# Side-chain swaps in a nanobody against a molybdopterin synthase subunit

The target is the molybdopterin synthase sulfur carrier subunit from Actinomycetes.

Target sequence: MSVTLRYFAAAAEAAGRPEERLDLPADTTLASLREQLAGRDLEMARIVPICSFLVNSVSTPADSLTPLTDGDAVDVLPPFAGG

Starting nanobody, numbered sequentially like the target: QVQLQESGGGLVQAGGSLRLSCAASGNTDLITYTGWYRQAPGKEREFVAGIYGGAINYADSVKGRFTISRDNAKNTVYLQMNSLKPEDTAVYYCAALLRGDPDDYWGQGTQVTVSS

Co-folded model of the target and the binder:
């Protein structure tokens, strides 16, 4: 399946882009996607675990085991940093 | 805090294999991420392989040839490098992140040289 990731603020800097499309196994969940993103490199491993996630604009627990669906949009939002 | 020590580098002919080790000591229970990076002379450091929880990632240039693994009993992460190419010649570093710690932790690096 194909999903679109949209990265905001520090998450976009860590990912090196503001968005990307990923082809994922059909049973990928937000939880497994989050671990996969965190494992990419040091900067992603630092930021992803503290981010909030929206799936199709709906706030979704980072440990959700509900499978993602083809065409889903996943927003990756770092916490408020002040300033 | 943790200390990381790489080992297993050396000189090998193209097509050969090496196994790198990254031994961790200190507050190793806090490690959330361990990764292998490499830097060739005159180039930027690049990601090779990483492990976070149950997830493993590889750079496209090493997929199918390199395997990362972890032995929690020994606090050691390995990089098995097969089918080595001259382009794999670099200093290989391991890096770790700890839960609740903003600092990166790096080993000193181990040289891998692949002759054609």
């Amino acid at each position: 399946m194909s999903v679109t990731l949209r990265y905001f603020a520090a998450a976009a800097e860590a990912a090196g882009r503001p968005e990307e499309r990923l082809d994922l196994p059909a049973d990928t969940t937000l939880a497994s996607l989050r671990e996969q993103l965190a494992g990419r490199d040091l900067e992603m491993a630092r930021i992803v675990p503290i981010c909030s996630f929206l799936v199709n604009s709906v706030s979704t627990p980072a440990d959700s085991l509900t499978p993602l669906t083809d065409g889903d949009a996943v927003d990756v939002l770092p916490p408020f940093a002040g300033g | 805090q943790v200390q990381l020590q790489e080992s297993g580098g050396g000189l090998v002919q193209a097509g050969g294999s090496l196994r790198l080790s990254c031994a961790a000591s200190g507050n190793t229970d806090l490690i959330t991420y361990t990764g292998w990076y490499r830097q060739a002379p005159g180039k930027e450091r690049e990601f090779v392989a990483g492990i976070y929880g149950g997830a493993i990632n590889y750079a496209d240039s090493v997929k199918g040839r390199f395997t990362i693994s972890r032995d929690n009993a020994k606090n050691t992460v390995y990089l098995q490098m097969n089918s080595l190419k001259p382009e794999d010649t670099a200093v290989y570093y391991c890096a770790a992140l700890l839960r609740g710690d903003p600092d990166d932790y790096w080993g000193q690096g181990t040289q891998v040289t692949v002759s054609s």

All structures here are predicted, and every effect comes from comparing modelled interfaces rather than from measurement.

## CDR3 and the base of CDR2

The first candidate, D104N, is predicted to be harmless but no improvement, so the starting nanobody remains the working design. Asp104 in CDR3 rests against the target's Leu42 and forms a salt bridge with its Arg46. Asparagine loses the charge and the Leu42 contact but still hydrogen-bonds to the arginine, which suggests that a neutral polar partner is enough.

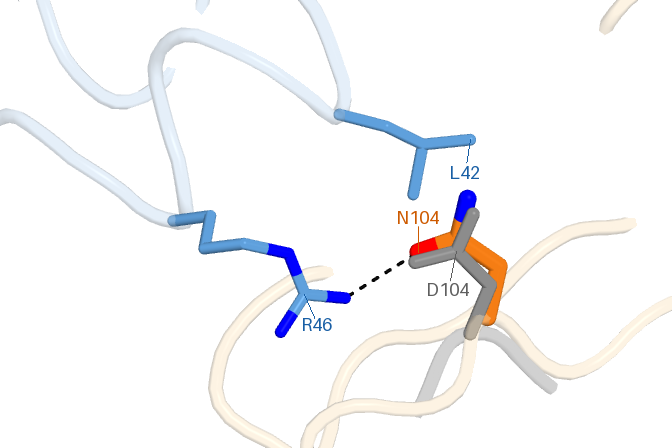
D104N beside the target's Leu42 and Arg46, with the old side chain in gray, the new one in orange and target residues in blue. The close-ups each come from a single predicted structure, whose polar contacts are dashed; only those that persist from model to model count as bonds in the text.

G53L + L97F is predicted to bind worse and is dropped. Gly53 in CDR2 only grazes the target's Glu35, while Leu97 in CDR3 lies against its Leu42, Ala45 and Arg46. Both swaps add bulk, and either might crowd the interface, but the model cannot place this candidate reliably enough to show new contacts.

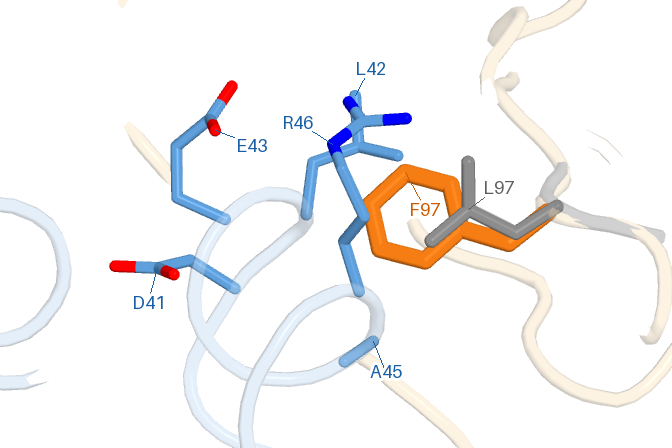
L97F, overlaid on the earlier design's pose, with target residues Leu42, Ala45 and Arg46.

G50I + G53S + D103N is also less likely to bind, by the model, and is set aside. The binder's Gly50, Gly53 and Asp103 lightly brush the target's Gly39, Glu35 and Arg46, respectively. With no dependable structure for the candidate, the cause is open, although a branched isoleucine may need more room than the glycine at position 50 leaves.

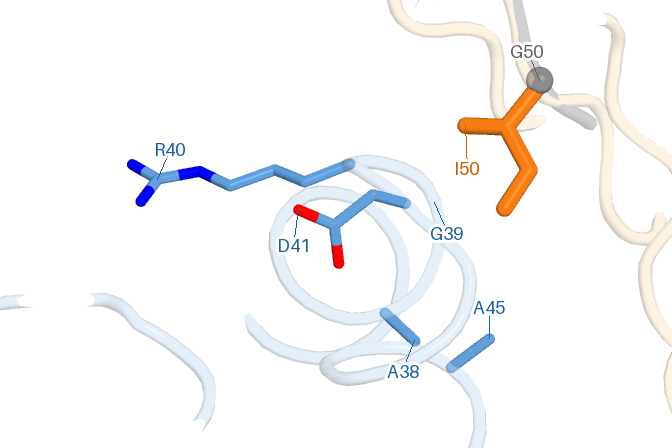
G50I, overlaid on the earlier design's pose, near the target's Gly39, Arg40 and Asp41.

## CDR1 and its neighbours

Y33D is expected to hurt and is not kept. The ring of Tyr33 in CDR1 covers the target's Gly39, Asp41, Leu42 and Ala45. Aspartate's contacts are uncertain, but it probably leaves nonpolar surface uncovered while bringing a negative charge close to that of Asp41.

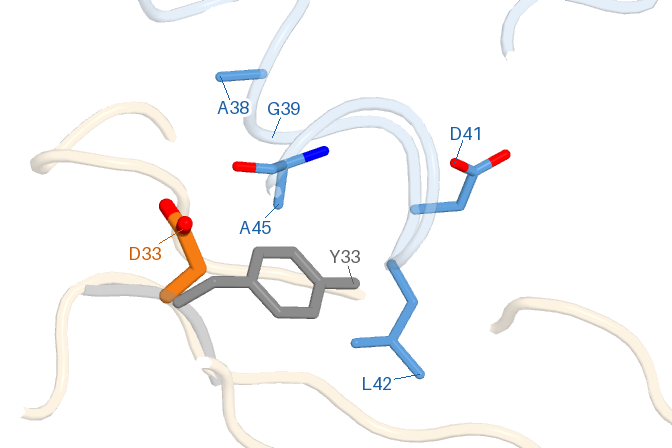
Y33D, overlaid on the earlier design's pose, with the target's Gly39, Asp41, Leu42 and Ala45.

The pair Y33T + A55Y is inferior by the score, leaving the working design unchanged. It removes the same CDR1 ring and puts a large one in CDR2, where Ala55 sits against the target's Glu35. No trustworthy pose emerges. Threonine could be too short to replace the tyrosine, or the new tyrosine too large for its site.

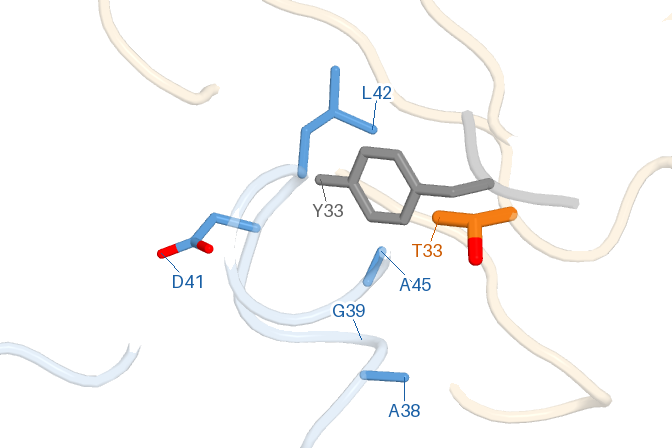
Y33T facing target residues Gly39, Asp41, Leu42 and Ala45.

G50Q + D103Y is predicted to be harmful and is discarded. The binder's Gly50 and Asp103 have only glancing contact with the target's Gly39 and Arg46, and the model is unsure where the enlarged candidate sits. Light contact evidently need not mean spare room, though neither swap can be singled out.

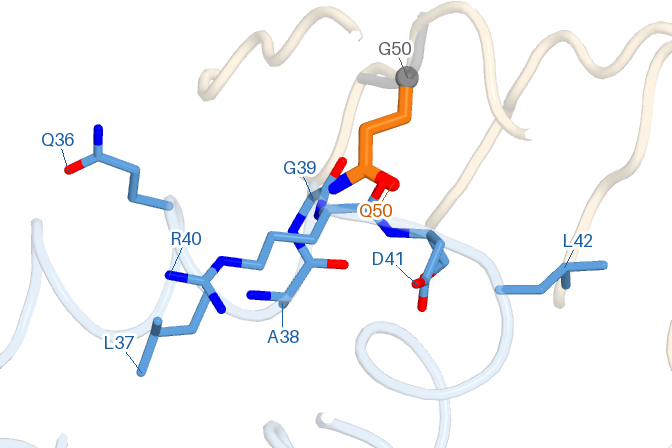
G50Q, overlaid on the earlier design's pose, beside the target stretch from Gln36 to Leu42.

Y33F + G54S is more likely to bind, by the model, and becomes the working design. Phe33 keeps the ring against the target's Asp41, Leu42 and Ala45, although it loses Gly39. In CDR2, Ser54 retains the glycine's backbone hydrogen bond to the target's Glu35 and adds another through its hydroxyl, a good donor for a carboxylate. The binder's Tyr52 also gains contact with the target's Ala45. The added bond is a plausible source of the gain, but the two swaps are never tried separately.

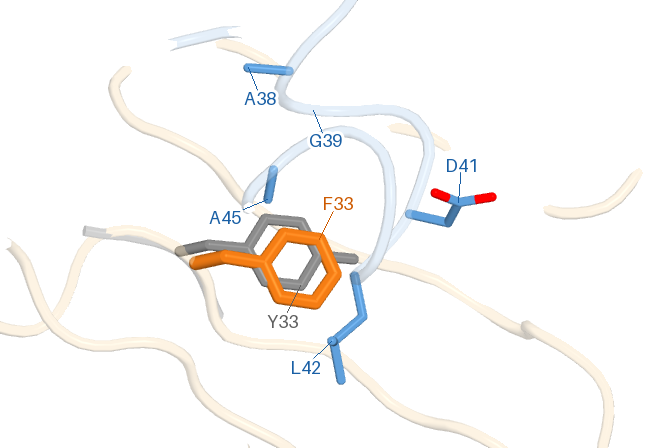
Y33F with the target's Gly39, Asp41, Leu42 and Ala45.

## The Arg46 side of the site and the CDR2 loop

L97A makes no appreciable difference to predicted binding, and Leu97 is retained. Alanine only skims the target's Leu42, Ala45 and Arg46, against which the leucine fits closely. Meanwhile the binder's Asp104 is no longer near the like-charged Glu43 of the target. That relief may offset the lost contact, or the leucine may simply contribute little.

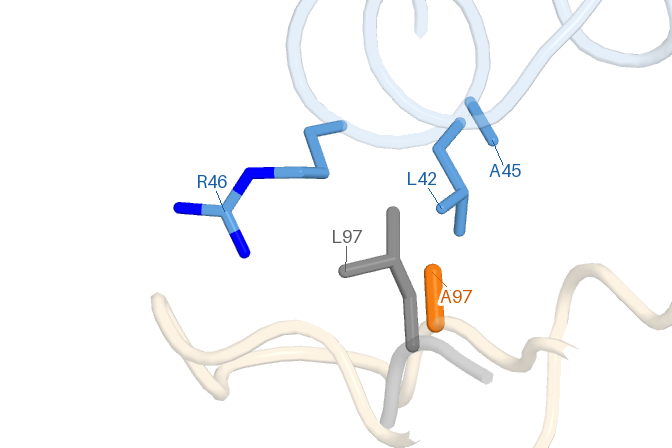
L97A opposite the target's Leu42, Ala45 and Arg46.

G50Q + S54N + D104W is predicted to bind far worse and is rejected. In the binder it fills the position facing the target's Gly39, replaces the serine bonded to Glu35, and removes the salt bridge to Arg46. The resulting pose is too uncertain to read. Since D104N is tolerated, loss of the charge alone seems an unlikely explanation, but tryptophan also adds bulk and cannot accept a hydrogen bond as asparagine does.

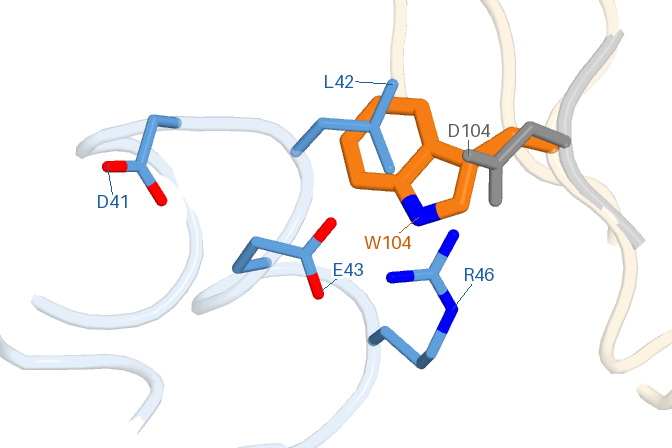
D104W, overlaid on the earlier design's pose, among target residues Asp41, Leu42, Glu43 and Arg46.

The model expects A55L + P102W to hurt, so neither swap is carried forward. Ala55 in CDR2 touches the target's Glu35, and Pro102 in CDR3 now only just reaches its Arg46. The candidate has no well-defined placement, and either large hydrophobic side chain may suit its charged neighbour poorly.

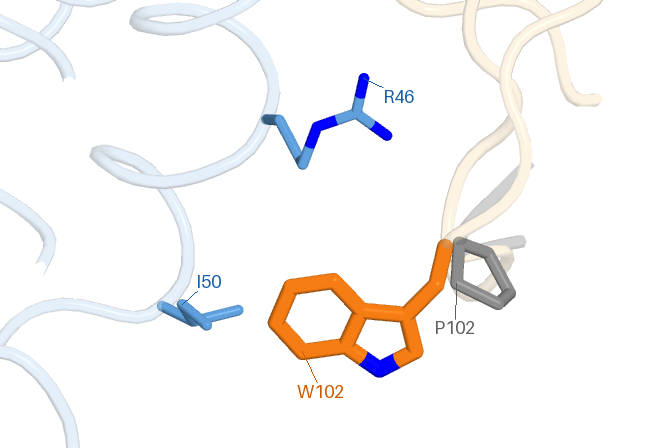
P102W near the target's Arg46 and Ile50.

I51L + I56Y + P102G is superior by the score and takes over as the working design. The binder's positions 51 and 56 make no consistent contact with the target before or after. Gly102 forms a backbone hydrogen bond to the target's Arg46, restoring one that proline makes in the starting design, perhaps because glycine lets the loop adjust. The binder's Asn57 also leaves the target's Gly39 and bonds to the backbone of Arg40. Either change could account for the gain.

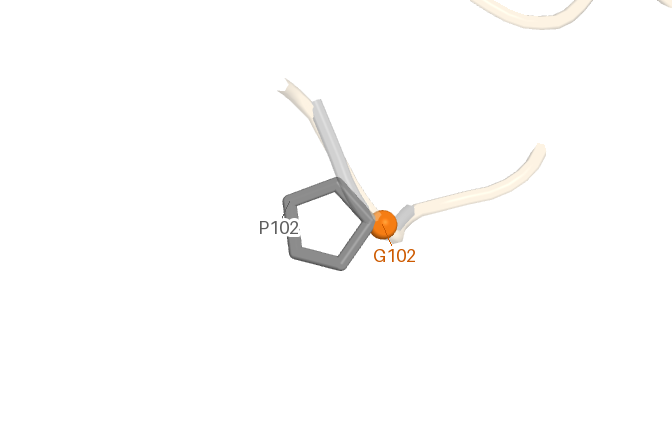
P102G, with no target residue close enough to be drawn.

## CDR2 and the surface around Gly39

N57W is predicted to be very harmful, and the asparagine stays. Asn57 in CDR2 lies against the target's Arg40 and hydrogen-bonds to its backbone. Tryptophan gives no credible pose, probably because its large, rigid ring cannot reproduce the close fit of a small amide to the main chain.

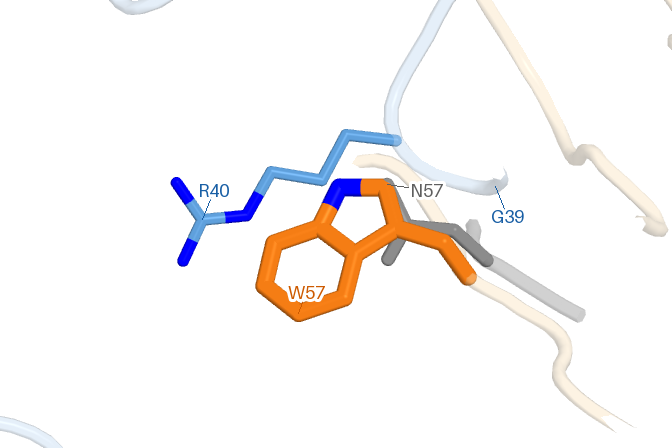
N57W next to the target's Gly39 and Arg40.

Y52F + Y56I lowers the modelled likelihood of binding and is not adopted. The binder's Phe52 meets the same target residues as the tyrosine (Glu35, Ala38, Ala45 and Pro49), and position 56 still stays clear. However, the binder's Asn57 shifts from the target's Arg40 back to Gly39, and its Asp104 loses contact with Leu42. Residue 56 may therefore help orient its neighbour, although the missing hydroxyl at position 52 could also matter.

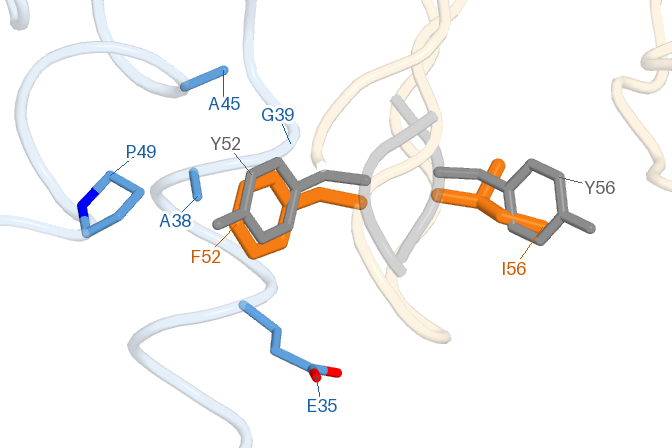
Y52F + Y56I with target residues Glu35, Ala38, Gly39, Ala45 and Pro49.

A55G is predicted to bind better and enters the working design. The binder gives up a methyl group that rests on the target's Glu35, leaving a glycine that merely brushes Glu35, Gln36 and Gly39. Its Phe33 regains contact with the target's Gly39, while Asp104 comes away from Leu42. A smaller, more flexible residue may let CDR2 settle against the helix. This fits the earlier losses with tyrosine and leucine here, though both came with other swaps.

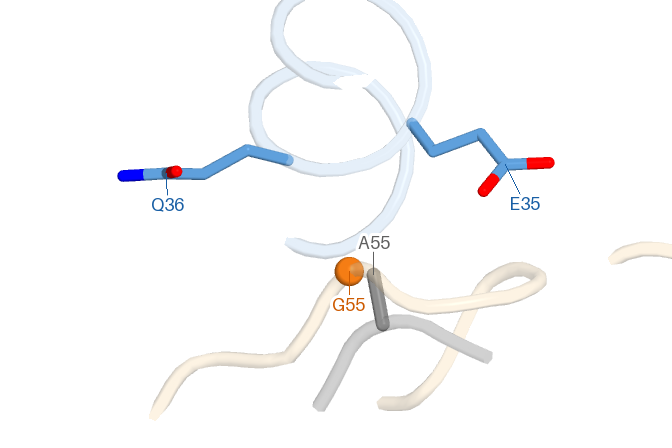
A55G beside the target's Glu35 and Gln36.

With F33M the candidate is much less likely to bind, by the model, so Phe33 is kept. The binder's ring spans the target's Gly39, Asp41, Leu42 and Ala45, whereas the methionine version cannot be placed with any assurance. Methionine is hydrophobic but slender and flexible. Taken with the aspartate and threonine candidates, this suggests that the site needs a flat aromatic face.

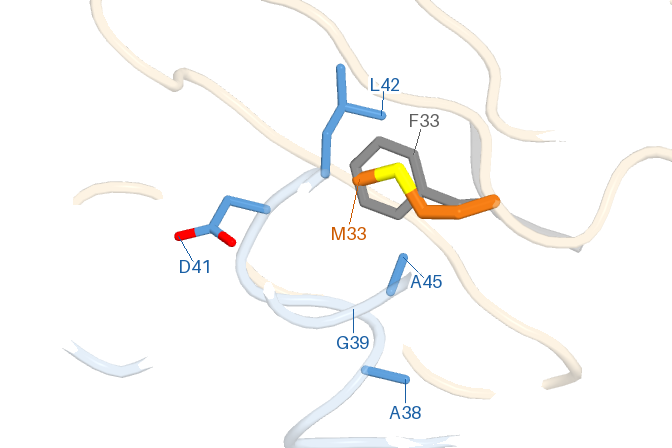
F33M facing the target's Gly39, Asp41, Leu42 and Ala45.

G50Y + G55H is far inferior by the score and is abandoned. Both CDR2 glycines skim the target's Gly39, and Gly55 also approaches its Glu35 and Gln36. The new contacts are unresolved, but rings at these positions could well hold the loop away from the helix.

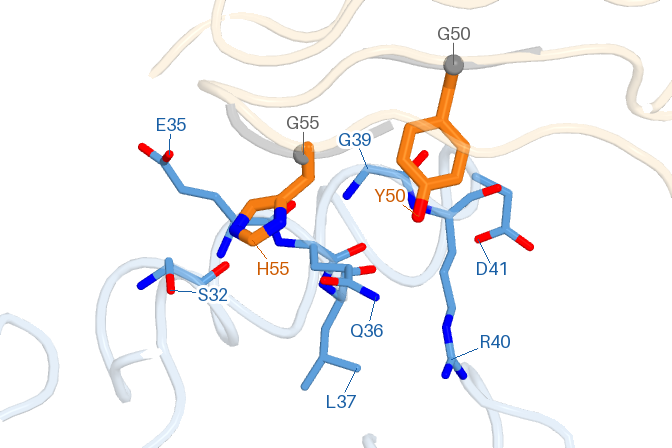
G50Y + G55H, overlaid on the earlier design's pose, with target residues including Glu35, Gln36, Gly39 and Arg40.

L51N + G55R + L97T is expected to hurt badly, and the working design stands. The binder's Leu51, now just touching the target's Gly39, turns polar, as does Leu97 opposite the target's Leu42, Ala45 and Arg46. Arg55 could in principle pair with the target's Glu35, but no reliable structure supports this. Crowding at position 55 would fit the other candidates, although the three swaps cannot be separated.

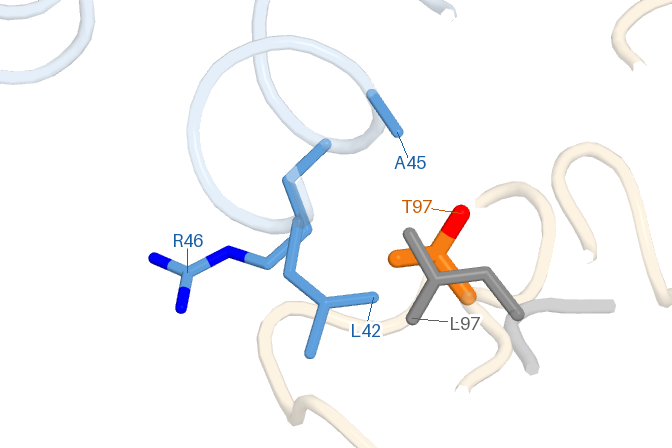
L97T opposite target residues Leu42, Ala45 and Arg46.

## What the target wants from a binder

The best design overall carries Y33F + I51L + G54S + A55G + I56Y + P102G. It is predicted to bind far better than the starting nanobody, with moderate confidence in the modelled interface.

Final sequence: QVQLQESGGGLVQAGGSLRLSCAASGNTDLITFTGWYRQAPGKEREFVAGLYGSGYNYADSVKGRFTISRDNAKNTVYLQMNSLKPEDTAVYYCAALLRGDGDDYWGQGTQVTVSS

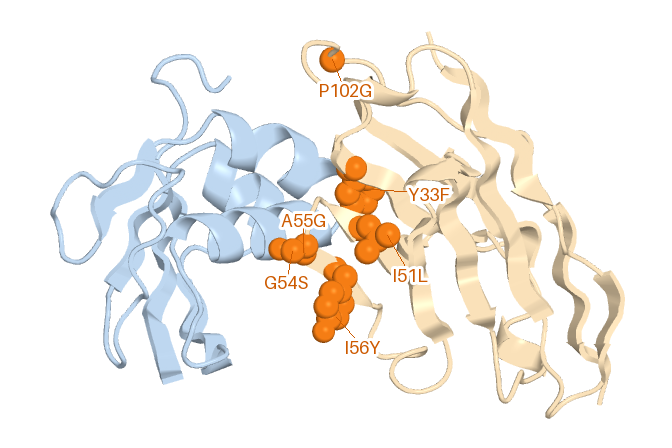
The whole final complex, with the target in pale blue, the binder in pale orange and side chains that differ from the start as orange spheres.

The predictions favor an aromatic ring at binder position 33, covering the target's Gly39, Asp41, Leu42 and Ala45. Binder residues Tyr37, Ala95, Leu97 and Trp106 also surround the target's Leu42, and Phe47 lies against its Arg40 and Asp41. Of these supporting residues only Leu97 is varied, and it tolerates alanine.

In CDR2, the favored arrangement has Tyr52 lying across the target from Glu35 to Pro49, Ser54 hydrogen-bonding to Glu35, and the small amide of Asn57 reaching the backbone of Arg40. Glycine is preferred at position 55, and Leu51 and Tyr56 may help indirectly. In CDR3, the model favors hydrogen-bond partners for the target's Arg46: the backbone of Gly102 and either aspartate or asparagine at position 104.

The predictions argue against a non-aromatic residue at binder position 33 and against tryptophan at 57. They also discourage enlarging positions 50, 53 and 55, since every candidate that does so fares worse, although always with other swaps present.